# Nanobody mutations against a jacalin-type lectin domain

The target is a jacalin-type lectin domain-containing protein from Sistotremastrum.

Target sequence: MSELSGIFEYQPLPPNHSIYARFNIGSLSFEYTGSISSHSGNNIPLSSQYATVYFNNFGELIGQSTFQGTIGTIDRLTVEIKLSSGVLIRALLSSTYFPAAEIGGVGSWRLIQSSGTSIHSQAPED

Starting nanobody, numbered sequentially along the chain: QVQLVESGGGLVQVGGSLRLSCVVSGSTSGAGIMGWYRQAPGKRREMVADILYDGITLYAGSVKGRFTISRDNAKKTSYLQMNNVKPEDTGVYYCRLLTSGSYWGQGTQVTVSS

Computed backbone of the complex, before any changes:
């Protein structure tokens, strides 16, 4: 089980209806952008600078996966997002978040060099 | 097209050493995560080691301290130095280039004998 540190953002309001997370290692970033398709509870946006992704190998941090999660779990101080790949994103909140939000949807990973050049491409590189 | 070719597999005695190589060719810069995976008979394919373009490495716990992954970006090549090999290291070793998806090599057999 490996871990990377990063950030998490929850933007349930128009036009975004999304979650976003970014995790870094060296010059690489792994970005997850998820479109929310099911939602109940709190719709106040938030961000966290204290997110962690838990994974077994880097192949789990590419392509598409569905997600389900809770904003405001564990004493109202935690975000937990579970991906269909088995990847877990957990984030710590600076203050209690109530009522909780329950969310689900589909998202995808992008692998990006520090220069902002995406390695996640539909076409072969070069 | 992108092609990955492993080499260096073979028979090695317990406690011995072996070096695997993987050359990436085709329409790619080779930028991405290079890795080595292995599959023993009757087992799932498992990660052995990954190496990022800038040289940062990750290892499976079972090989940490015994195996070393490295890469030569100019040659689009990764290497797996296997030291102090054990019978449980026996299997087919596959290299992987991870970009927007996975490119796999054909595999090379490593057999550890007593």
């Amino acid at each position: 089980m490996s871990e990377l540190s990063g950030i998490f953002e929850y933007q349930p309001l128009p036009p975004n209806h999304s979650i976003y997370a970014r995790f870094n290692i060296g010059s690489l970033s792994f970005e997850y952008t998820g479109s929310i398709s099911s939602h109940s509870g709190n719709n106040i946006p938030l961000s966290s600078q204290y997110a962690t992704v838990y994974f077994n190998n880097f192949g789990e941090l590419i392509g598409q996966s569905t997600f389900q999660g809770t904003i405001g779990t564990i004493d109202r101080l935690t975000v937990e997002i579970k991906l269909s790949s088995g990847v877990l994103i957990r984030a710590l909140l600076s203050s209690t978040y109530f009522p909780a939000a329950e969310i689900g949807g589909v998202g995808s990973w992008r692998l990006i060099q520090s220069s902002g050049t995406s390695i996640h491409s539909q076409a072969p590189e070069d | 097209q992108v092609q990955l070719v492993e080499s260096g597999g073979g028979l090695v005695q317990v406690g011995g050493s072996l070096r695997l190589s993987c050359v990436v060719s085709g329409s790619t810069s080779g930028a991405g995560i290079m890795g080595w995976y292995r599959q023993a008979p009757g087992k799932r394919r498992e990660m052995v080691a990954d190496i990022l373009y800038d040289g940062i490495t990750l290892y499976a716990g079972s090989v940490k301290g015994r195996f070393t992954i490295s890469r030569d970006n100019a040659k689009k090549t990764s290497y797996l130095q296997m030291n102090n090999v054990k019978p449980e290291d026996t299997g087919v070793y596959y290299c992987r280039l991870l970009t927007s998806g996975s490119y796999w090599g054909q595999g090379t057999q490593v057999t550890v004998s007593s």

All structures and binding effects here come from computation, not measurement.

## CDR3 and its neighboring loops

Problem: What does S100N+G101N do to the binder's CDR3?

Solution: The pair is predicted to bind better and is carried forward as the incumbent. Ser100 only grazed the target, whereas Asn100 hydrogen-bonds to target Ser118, His120 and the Leu111 backbone, and packs against His120. Asn101, like the glycine, just brushes target Ile62. The amide at 100 is the likelier contributor, though neither mutation is isolated.

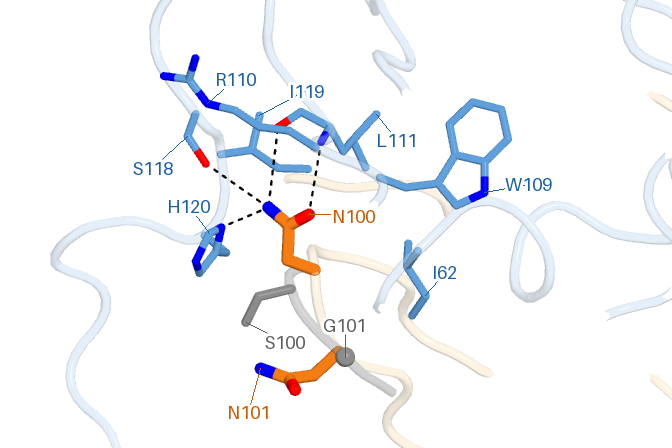
S100N+G101N near target Leu111, Ser118 and His120, with old side chains gray, new ones orange and target residues blue. Here and below, any dashes link polar atoms that lie close in one sampled model; only those that persist from model to model count as bonds in the text.

Problem: How does G32I+L58V, in CDR1 and CDR2, compare?

Solution: Predicted binding is essentially unchanged, so the incumbent stays. Ile32 adds packing against target Leu28 and Leu111, Val58 keeps the leucine's contact with target Phe58, and binder Arg96 gains a hydrogen bond to target Asn57. These additions bring no evident benefit.

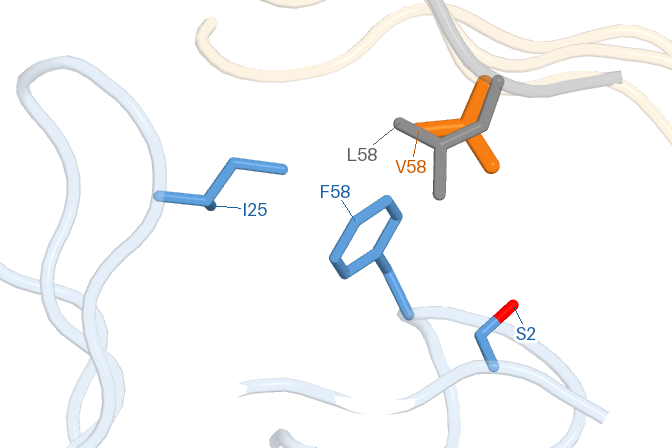
L58V beside target Ile25 and Phe58.

Problem: What follows from D50L+Y103I, in CDR2 and CDR3?

Solution: This is predicted to destabilize the complex severely, and no reliable pose emerges. Asp50 lay against target Phe58, while Tyr103 had no stable contact. Position 50 may need a small polar group despite its aromatic neighbor, but either mutation could be responsible.

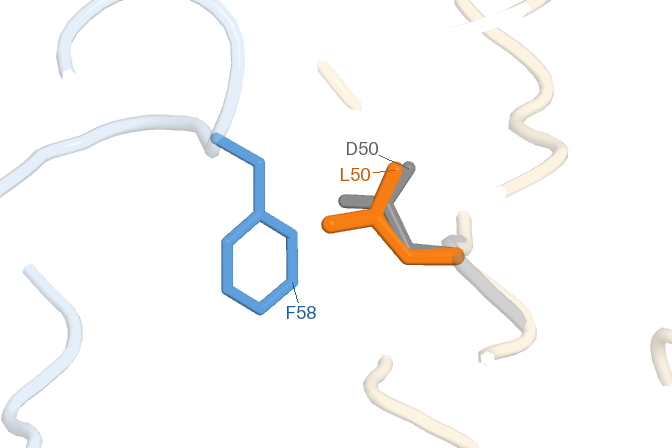
D50L by target Phe58, overlaid on the incumbent's pose.

Problem: What happens to CDR2 with D54G+I56H?

Solution: The variant is predicted to bind much worse. Gly54 loses the aspartate's faint contact with target Gly26 and Ser27. His56 still packs on target Ile25, but the binder shifts, bringing its Ile33 against target Phe30. A polar ring may suit Ile25 poorly, or glycine may loosen the loop.

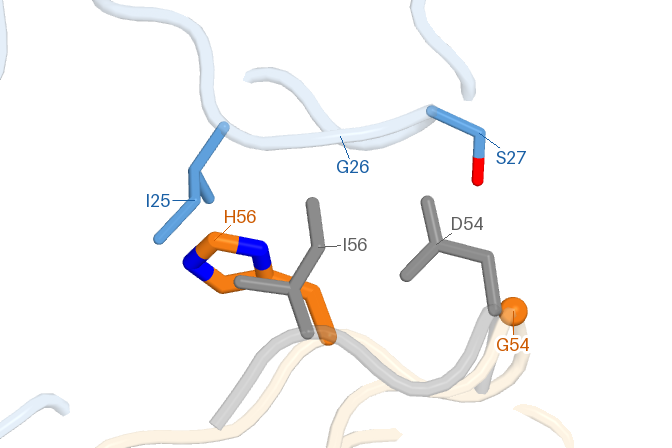
D54G+I56H near target Ile25, Gly26 and Ser27.

Problem: How does CDR3 respond to T99R+N101A?

Solution: The mutations are predicted to destabilize the complex. Arg99 trades threonine's light contacts with target Leu111, Ile119 and His120 for one with Glu125, and Ala101 still grazes target Ile62. Binder Asn100 loses its bond to the target Leu111 backbone, suggesting that its neighbors help position it.

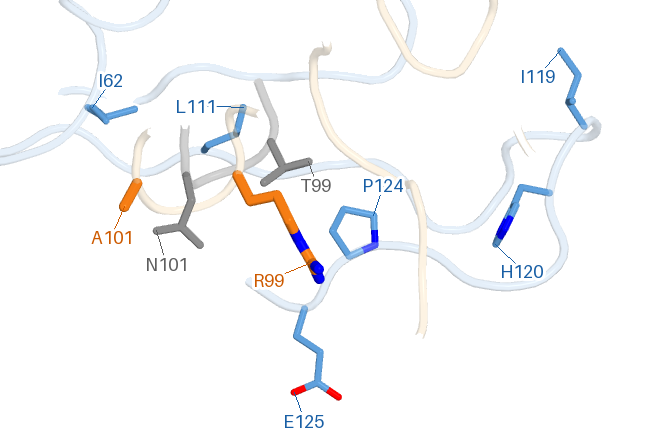
T99R+N101A near target Ile62, Leu111, His120 and Glu125.

Problem: What comes of I33V+N100T, in CDR1 and CDR3?

Solution: It is predicted to bind far worse, with no dependable pose. Valine shortens a side chain that packed on target Leu28 and Phe58, and threonine removes the hydrogen-bonding amide at 100. Their shares cannot be separated here.

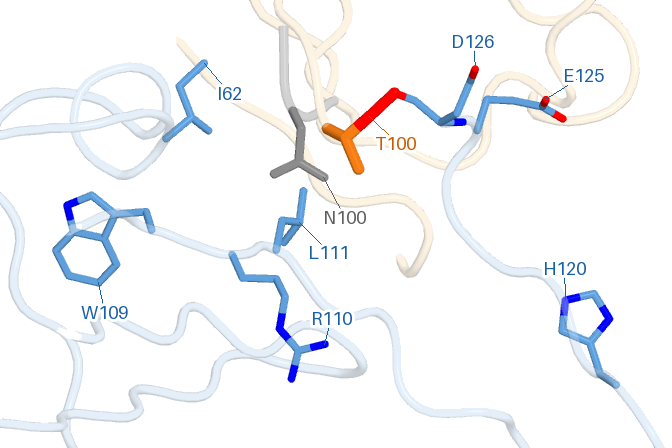
N100T near target Leu111 and His120.

Problem: What about S27D+N100E, which adds acids to CDR1 and CDR3?

Solution: This design is predicted to bind worse. Asp27 loses serine's marginal contacts with target Pro124, Glu125 and Asp126, possibly through charge repulsion. Glu100 only skims target Ile62, giving up all of asparagine's hydrogen bonds. Unlike an amide, a carboxylate cannot donate one.

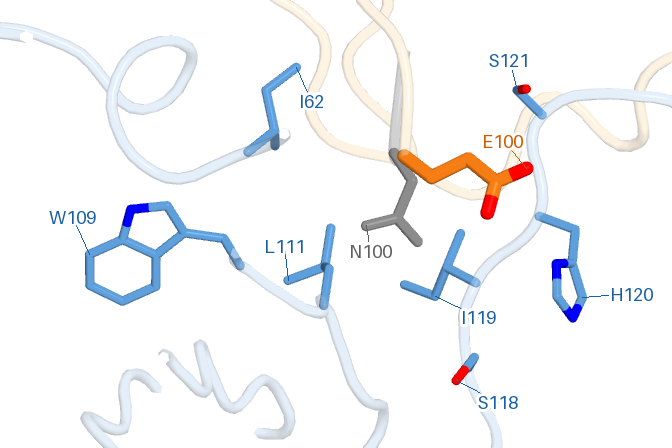
N100E near target Ile62, Leu111, Ser118 and His120.

## Around target Ile25 and Phe58

Problem: What does I56N do alone in CDR2?

Solution: It is predicted to destabilize the complex greatly. Ile56 packed on target Ile25, while Asn56 makes no lasting contact. Together with the histidine variant, this suggests a need for an aliphatic partner here.

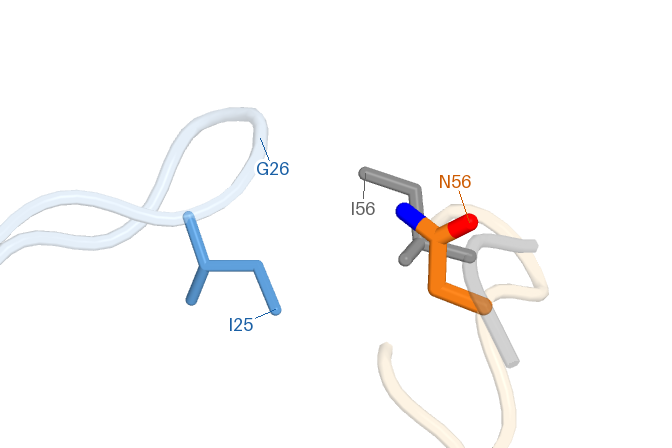
I56N beside target Ile25 and Gly26.

Problem: What is the effect of R96K at the base of CDR3?

Solution: The lysine variant is predicted to bind worse, despite keeping the charge. Arg96 lightly touched target Asn57, Phe58 and Gly59, but Lys96 reaches only Gly59. The pose moves and binder Ile33 meets target Phe30. Arginine's broad guanidinium may help seat the binder.

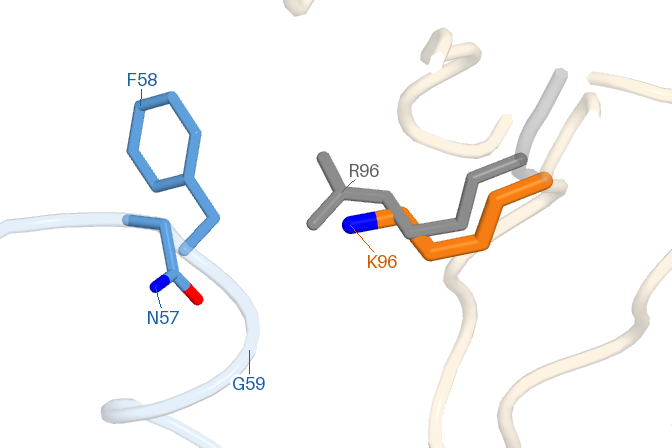
R96K near target Asn57, Phe58 and Gly59.

## The binder's loops across the target surface

Problem: What does N100T do by itself in CDR3?

Solution: Alone, it is predicted to bind much worse. Thr100 merely brushes target Ile62 and Glu125, the bonds to Leu111, Ser118 and His120 vanish, and the binder shifts. Asparagine's reach and ability both to donate and to accept hydrogen bonds probably matter. This mutation could explain the I33V+N100T result, leaving valine's effect unknown.

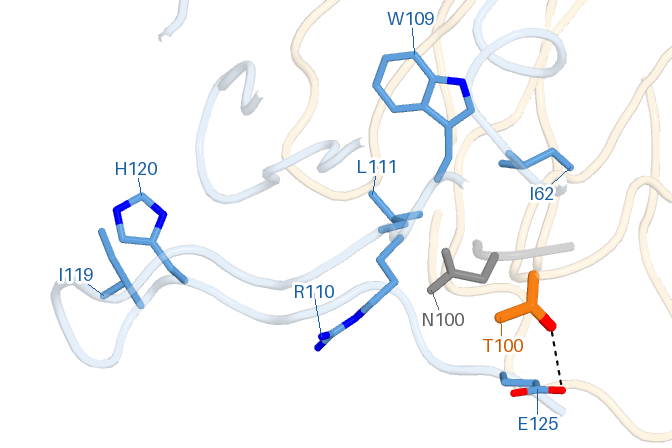
N100T near target Ile62, Leu111, His120 and Glu125.

Problem: How does L58K+T99S, in CDR2 and CDR3, fare?

Solution: The pair is predicted to destabilize the complex sharply. Lys58 still packs on target Phe58, and Ser99 loses only faint contacts with target Ile119 and His120. Placing a charge against the aromatic ring may be costly, but the contacts do not explain so large a drop.

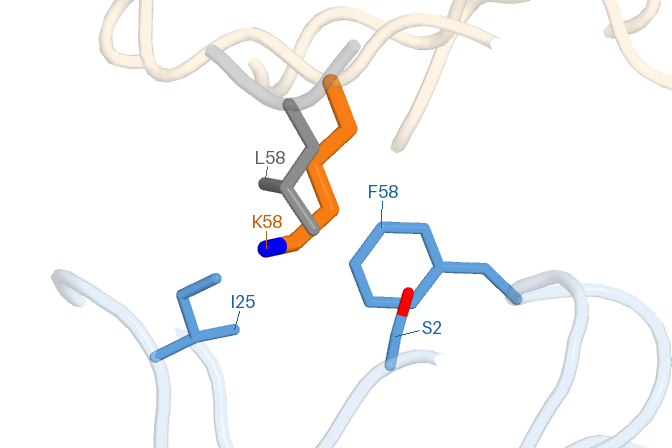
L58K beside target Ile25 and Phe58.

Problem: What does S27K change in CDR1?

Solution: The variant is predicted to bind about as well as the incumbent, which remains. Ser27 skirted target Pro124, Glu125 and Asp126, whereas Lys27 only grazes Ala123. No salt bridge forms with the nearby acids.

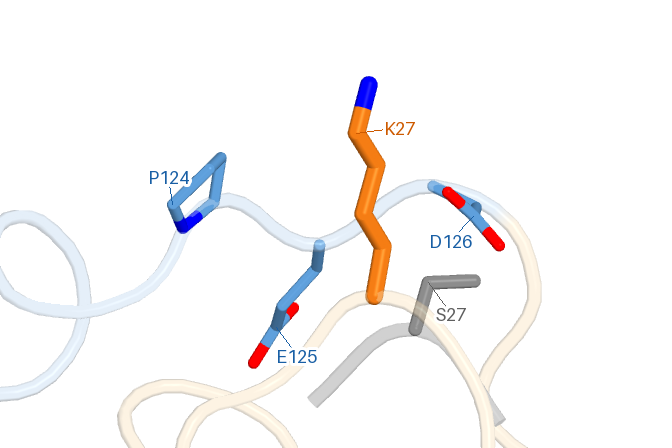
S27K near target Pro124, Glu125 and Asp126.

Problem: What results from L58M+L98Q, in CDR2 and CDR3?

Solution: This is predicted to bind far worse, and the binder cannot be placed with confidence. Both leucines packed on target Phe58, and Leu98 also met Gly59 and Ile62. A polar glutamine on this hydrophobic patch is a plausible cause, though methionine may contribute.

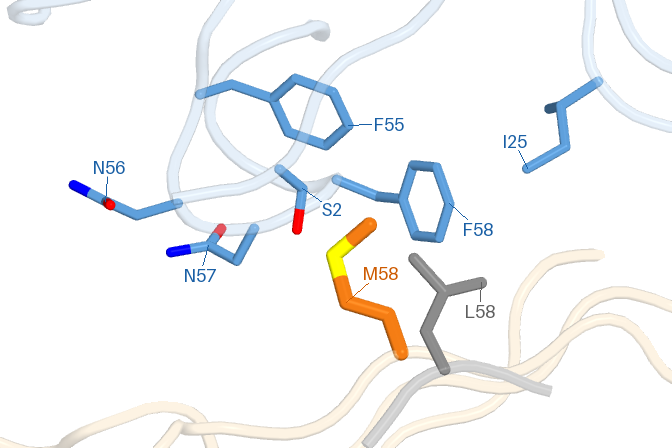
L58M near target Ile25 and Phe58.

Problem: How does T28N+L98I, in CDR1 and CDR3, perform?

Solution: It is predicted to stabilize the complex and becomes the incumbent. Asn28 lightly reaches target His120 and Ser121, where threonine had no steady partner. Ile98 keeps packing on target Phe58 and Ile62 but leaves Gly59, and binder Ile33 gains target Phe30. The fit may be snugger, though neither mutation can take sole credit.

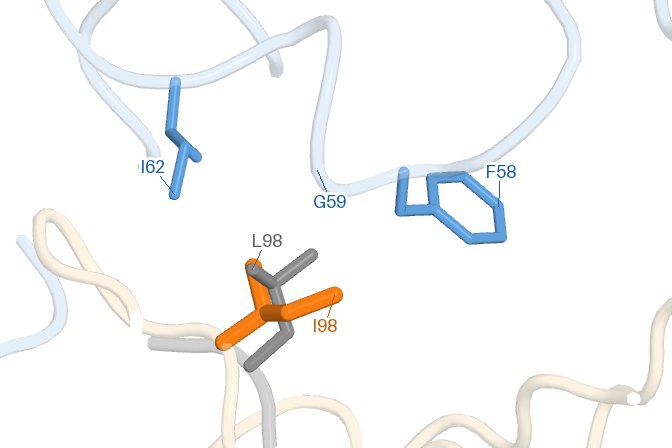
L98I beside target Phe58, Gly59 and Ile62.

## The patch around target Leu28

Problem: What happens with I33D in CDR1?

Solution: The mutation is predicted to destabilize the complex drastically, leaving no trustworthy pose. Ile33 sat against target Leu28, Phe30 and Phe58. Aspartate would bury a charge among these nonpolar groups, which probably explains the loss.

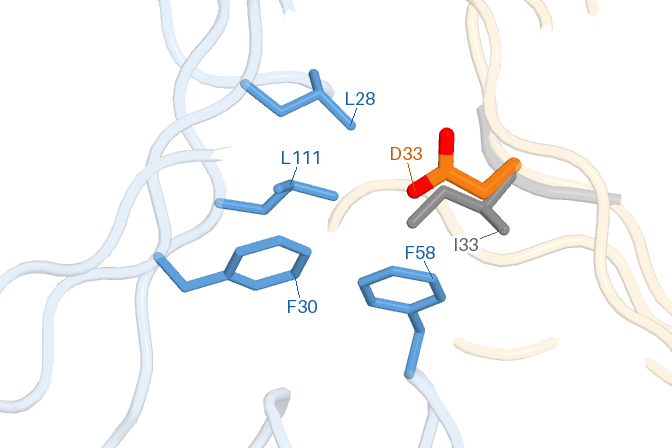
I33D among target Leu28, Phe30 and Phe58, overlaid on the incumbent's pose.

Problem: What does I33F+T99I do in CDR1 and CDR3?

Solution: The design is predicted to bind much worse. Phe33 keeps target Phe58 but exchanges Leu28 and Phe30 for Ile62 and Leu111. Thr99 packed on target Ile119 and His120, while Ile99 scarcely meets His120. As the pose shifts, binder Leu52, Ile98 and Asn100 lose contacts too. Extra bulk at either position may be the cause.

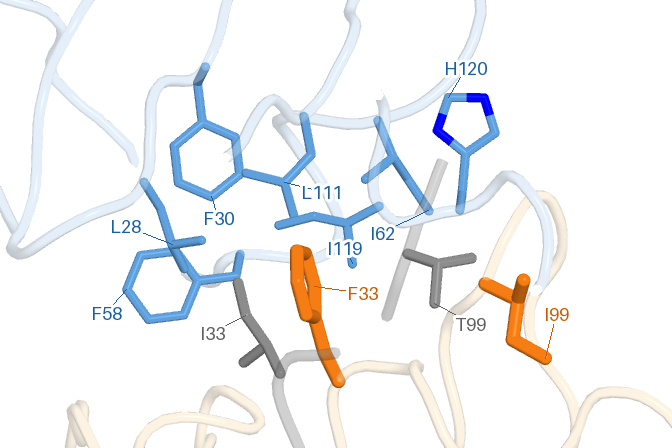
I33F+T99I near target Leu28, Phe30, Phe58 and His120.

## Around target Ser121

Problem: What is the effect of Y103L in CDR3?

Solution: This variant is predicted to bind better and takes over as incumbent. Leu103 packs on target Ser121, as tyrosine did. Binder Leu97 now also packs there, Asn28 hydrogen-bonds to the Ser121 backbone, and Val2 meets target Gln122. Packing is lost between binder Tyr37 and target Asn57, and between binder Ile98 and target Phe58. The smaller side chain may let this target loop settle closer.

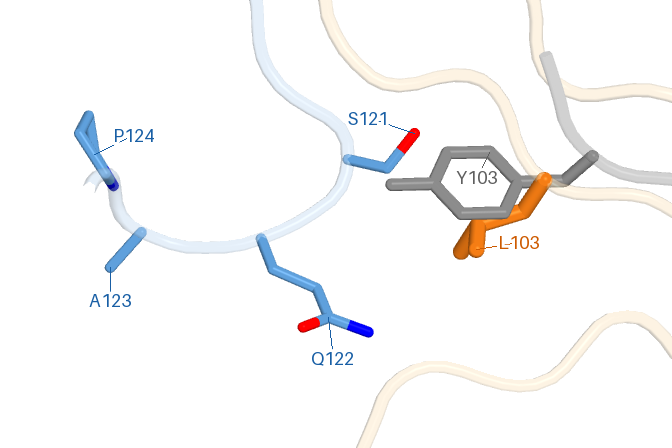
Y103L beside target Ser121 and Gln122.

Problem: How does I56D+N101A, in CDR2 and CDR3, turn out?

Solution: It is predicted to destabilize the complex heavily. Asp56 retains only slight contact with target Ile25. Asn101 had come to pack on target His120 and Ser121 and hydrogen-bond to Ser121, but Ala101 just grazes Ile62. Binder Asn28, Leu97 and Thr99 also lose contacts with that loop, although Tyr37 and Ile98 regain their packing. Either mutation could drive the decline.

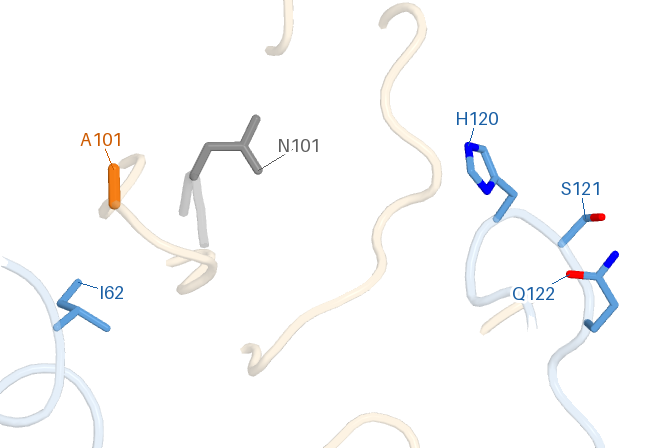
N101A near target Ile62, His120 and Ser121.

## What the target wants

The best design carries T28N+L98I+S100N+N101 in place of glycine (G101N), together with Y103L. It is predicted to bind far better than the start, with a confidently modelled interface.

Final sequence: QVQLVESGGGLVQVGGSLRLSCVVSGSNSGAGIMGWYRQAPGKRREMVADILYDGITLYAGSVKGRFTISRDNAKKTSYLQMNNVKPEDTGVYYCRLITNNSLWGQGTQVTVSS

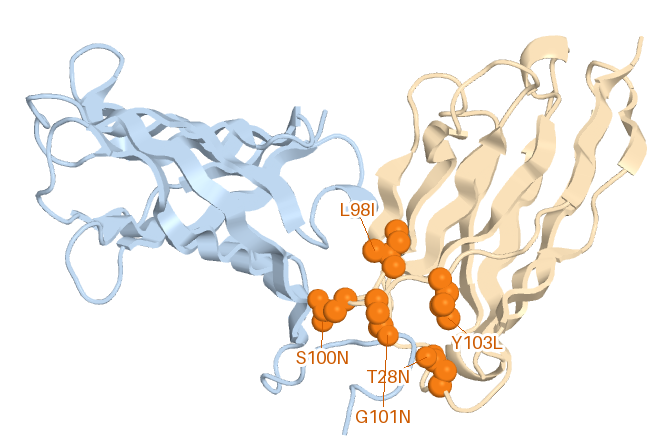
The final complex, with the target pale blue, the binder pale orange and changed side chains as orange spheres.

The predictions favor aliphatic side chains on the target's hydrophobic face: binder Ile33 against Leu28, Phe30 and Phe58, Leu52 and Ile56 against Ile25, Leu58 against Phe58, and Ile98 against Ile62. Binder Tyr37 and Asp50 border this face with hydrogen bonds to target Asn57 and the Phe58 backbone, and arginine is preferred to lysine at 96.

Along the target's Ile119 to Gln122 loop, they favor compact, neutral polar groups. Binder Asn100 bonds to the backbones of target Leu111 and Ile119, while Asn28, Thr99 and Asn101 bond to target Ser121. Leucine is preferred to tyrosine at 103.

The clearest things to avoid are a charge at binder position 33, a polar residue at 56 and loss of the amide at 100. Paired mutations also suggest caution with added bulk at 33 or 99, polarity at 98, lysine at 58 and replacement of Asp50.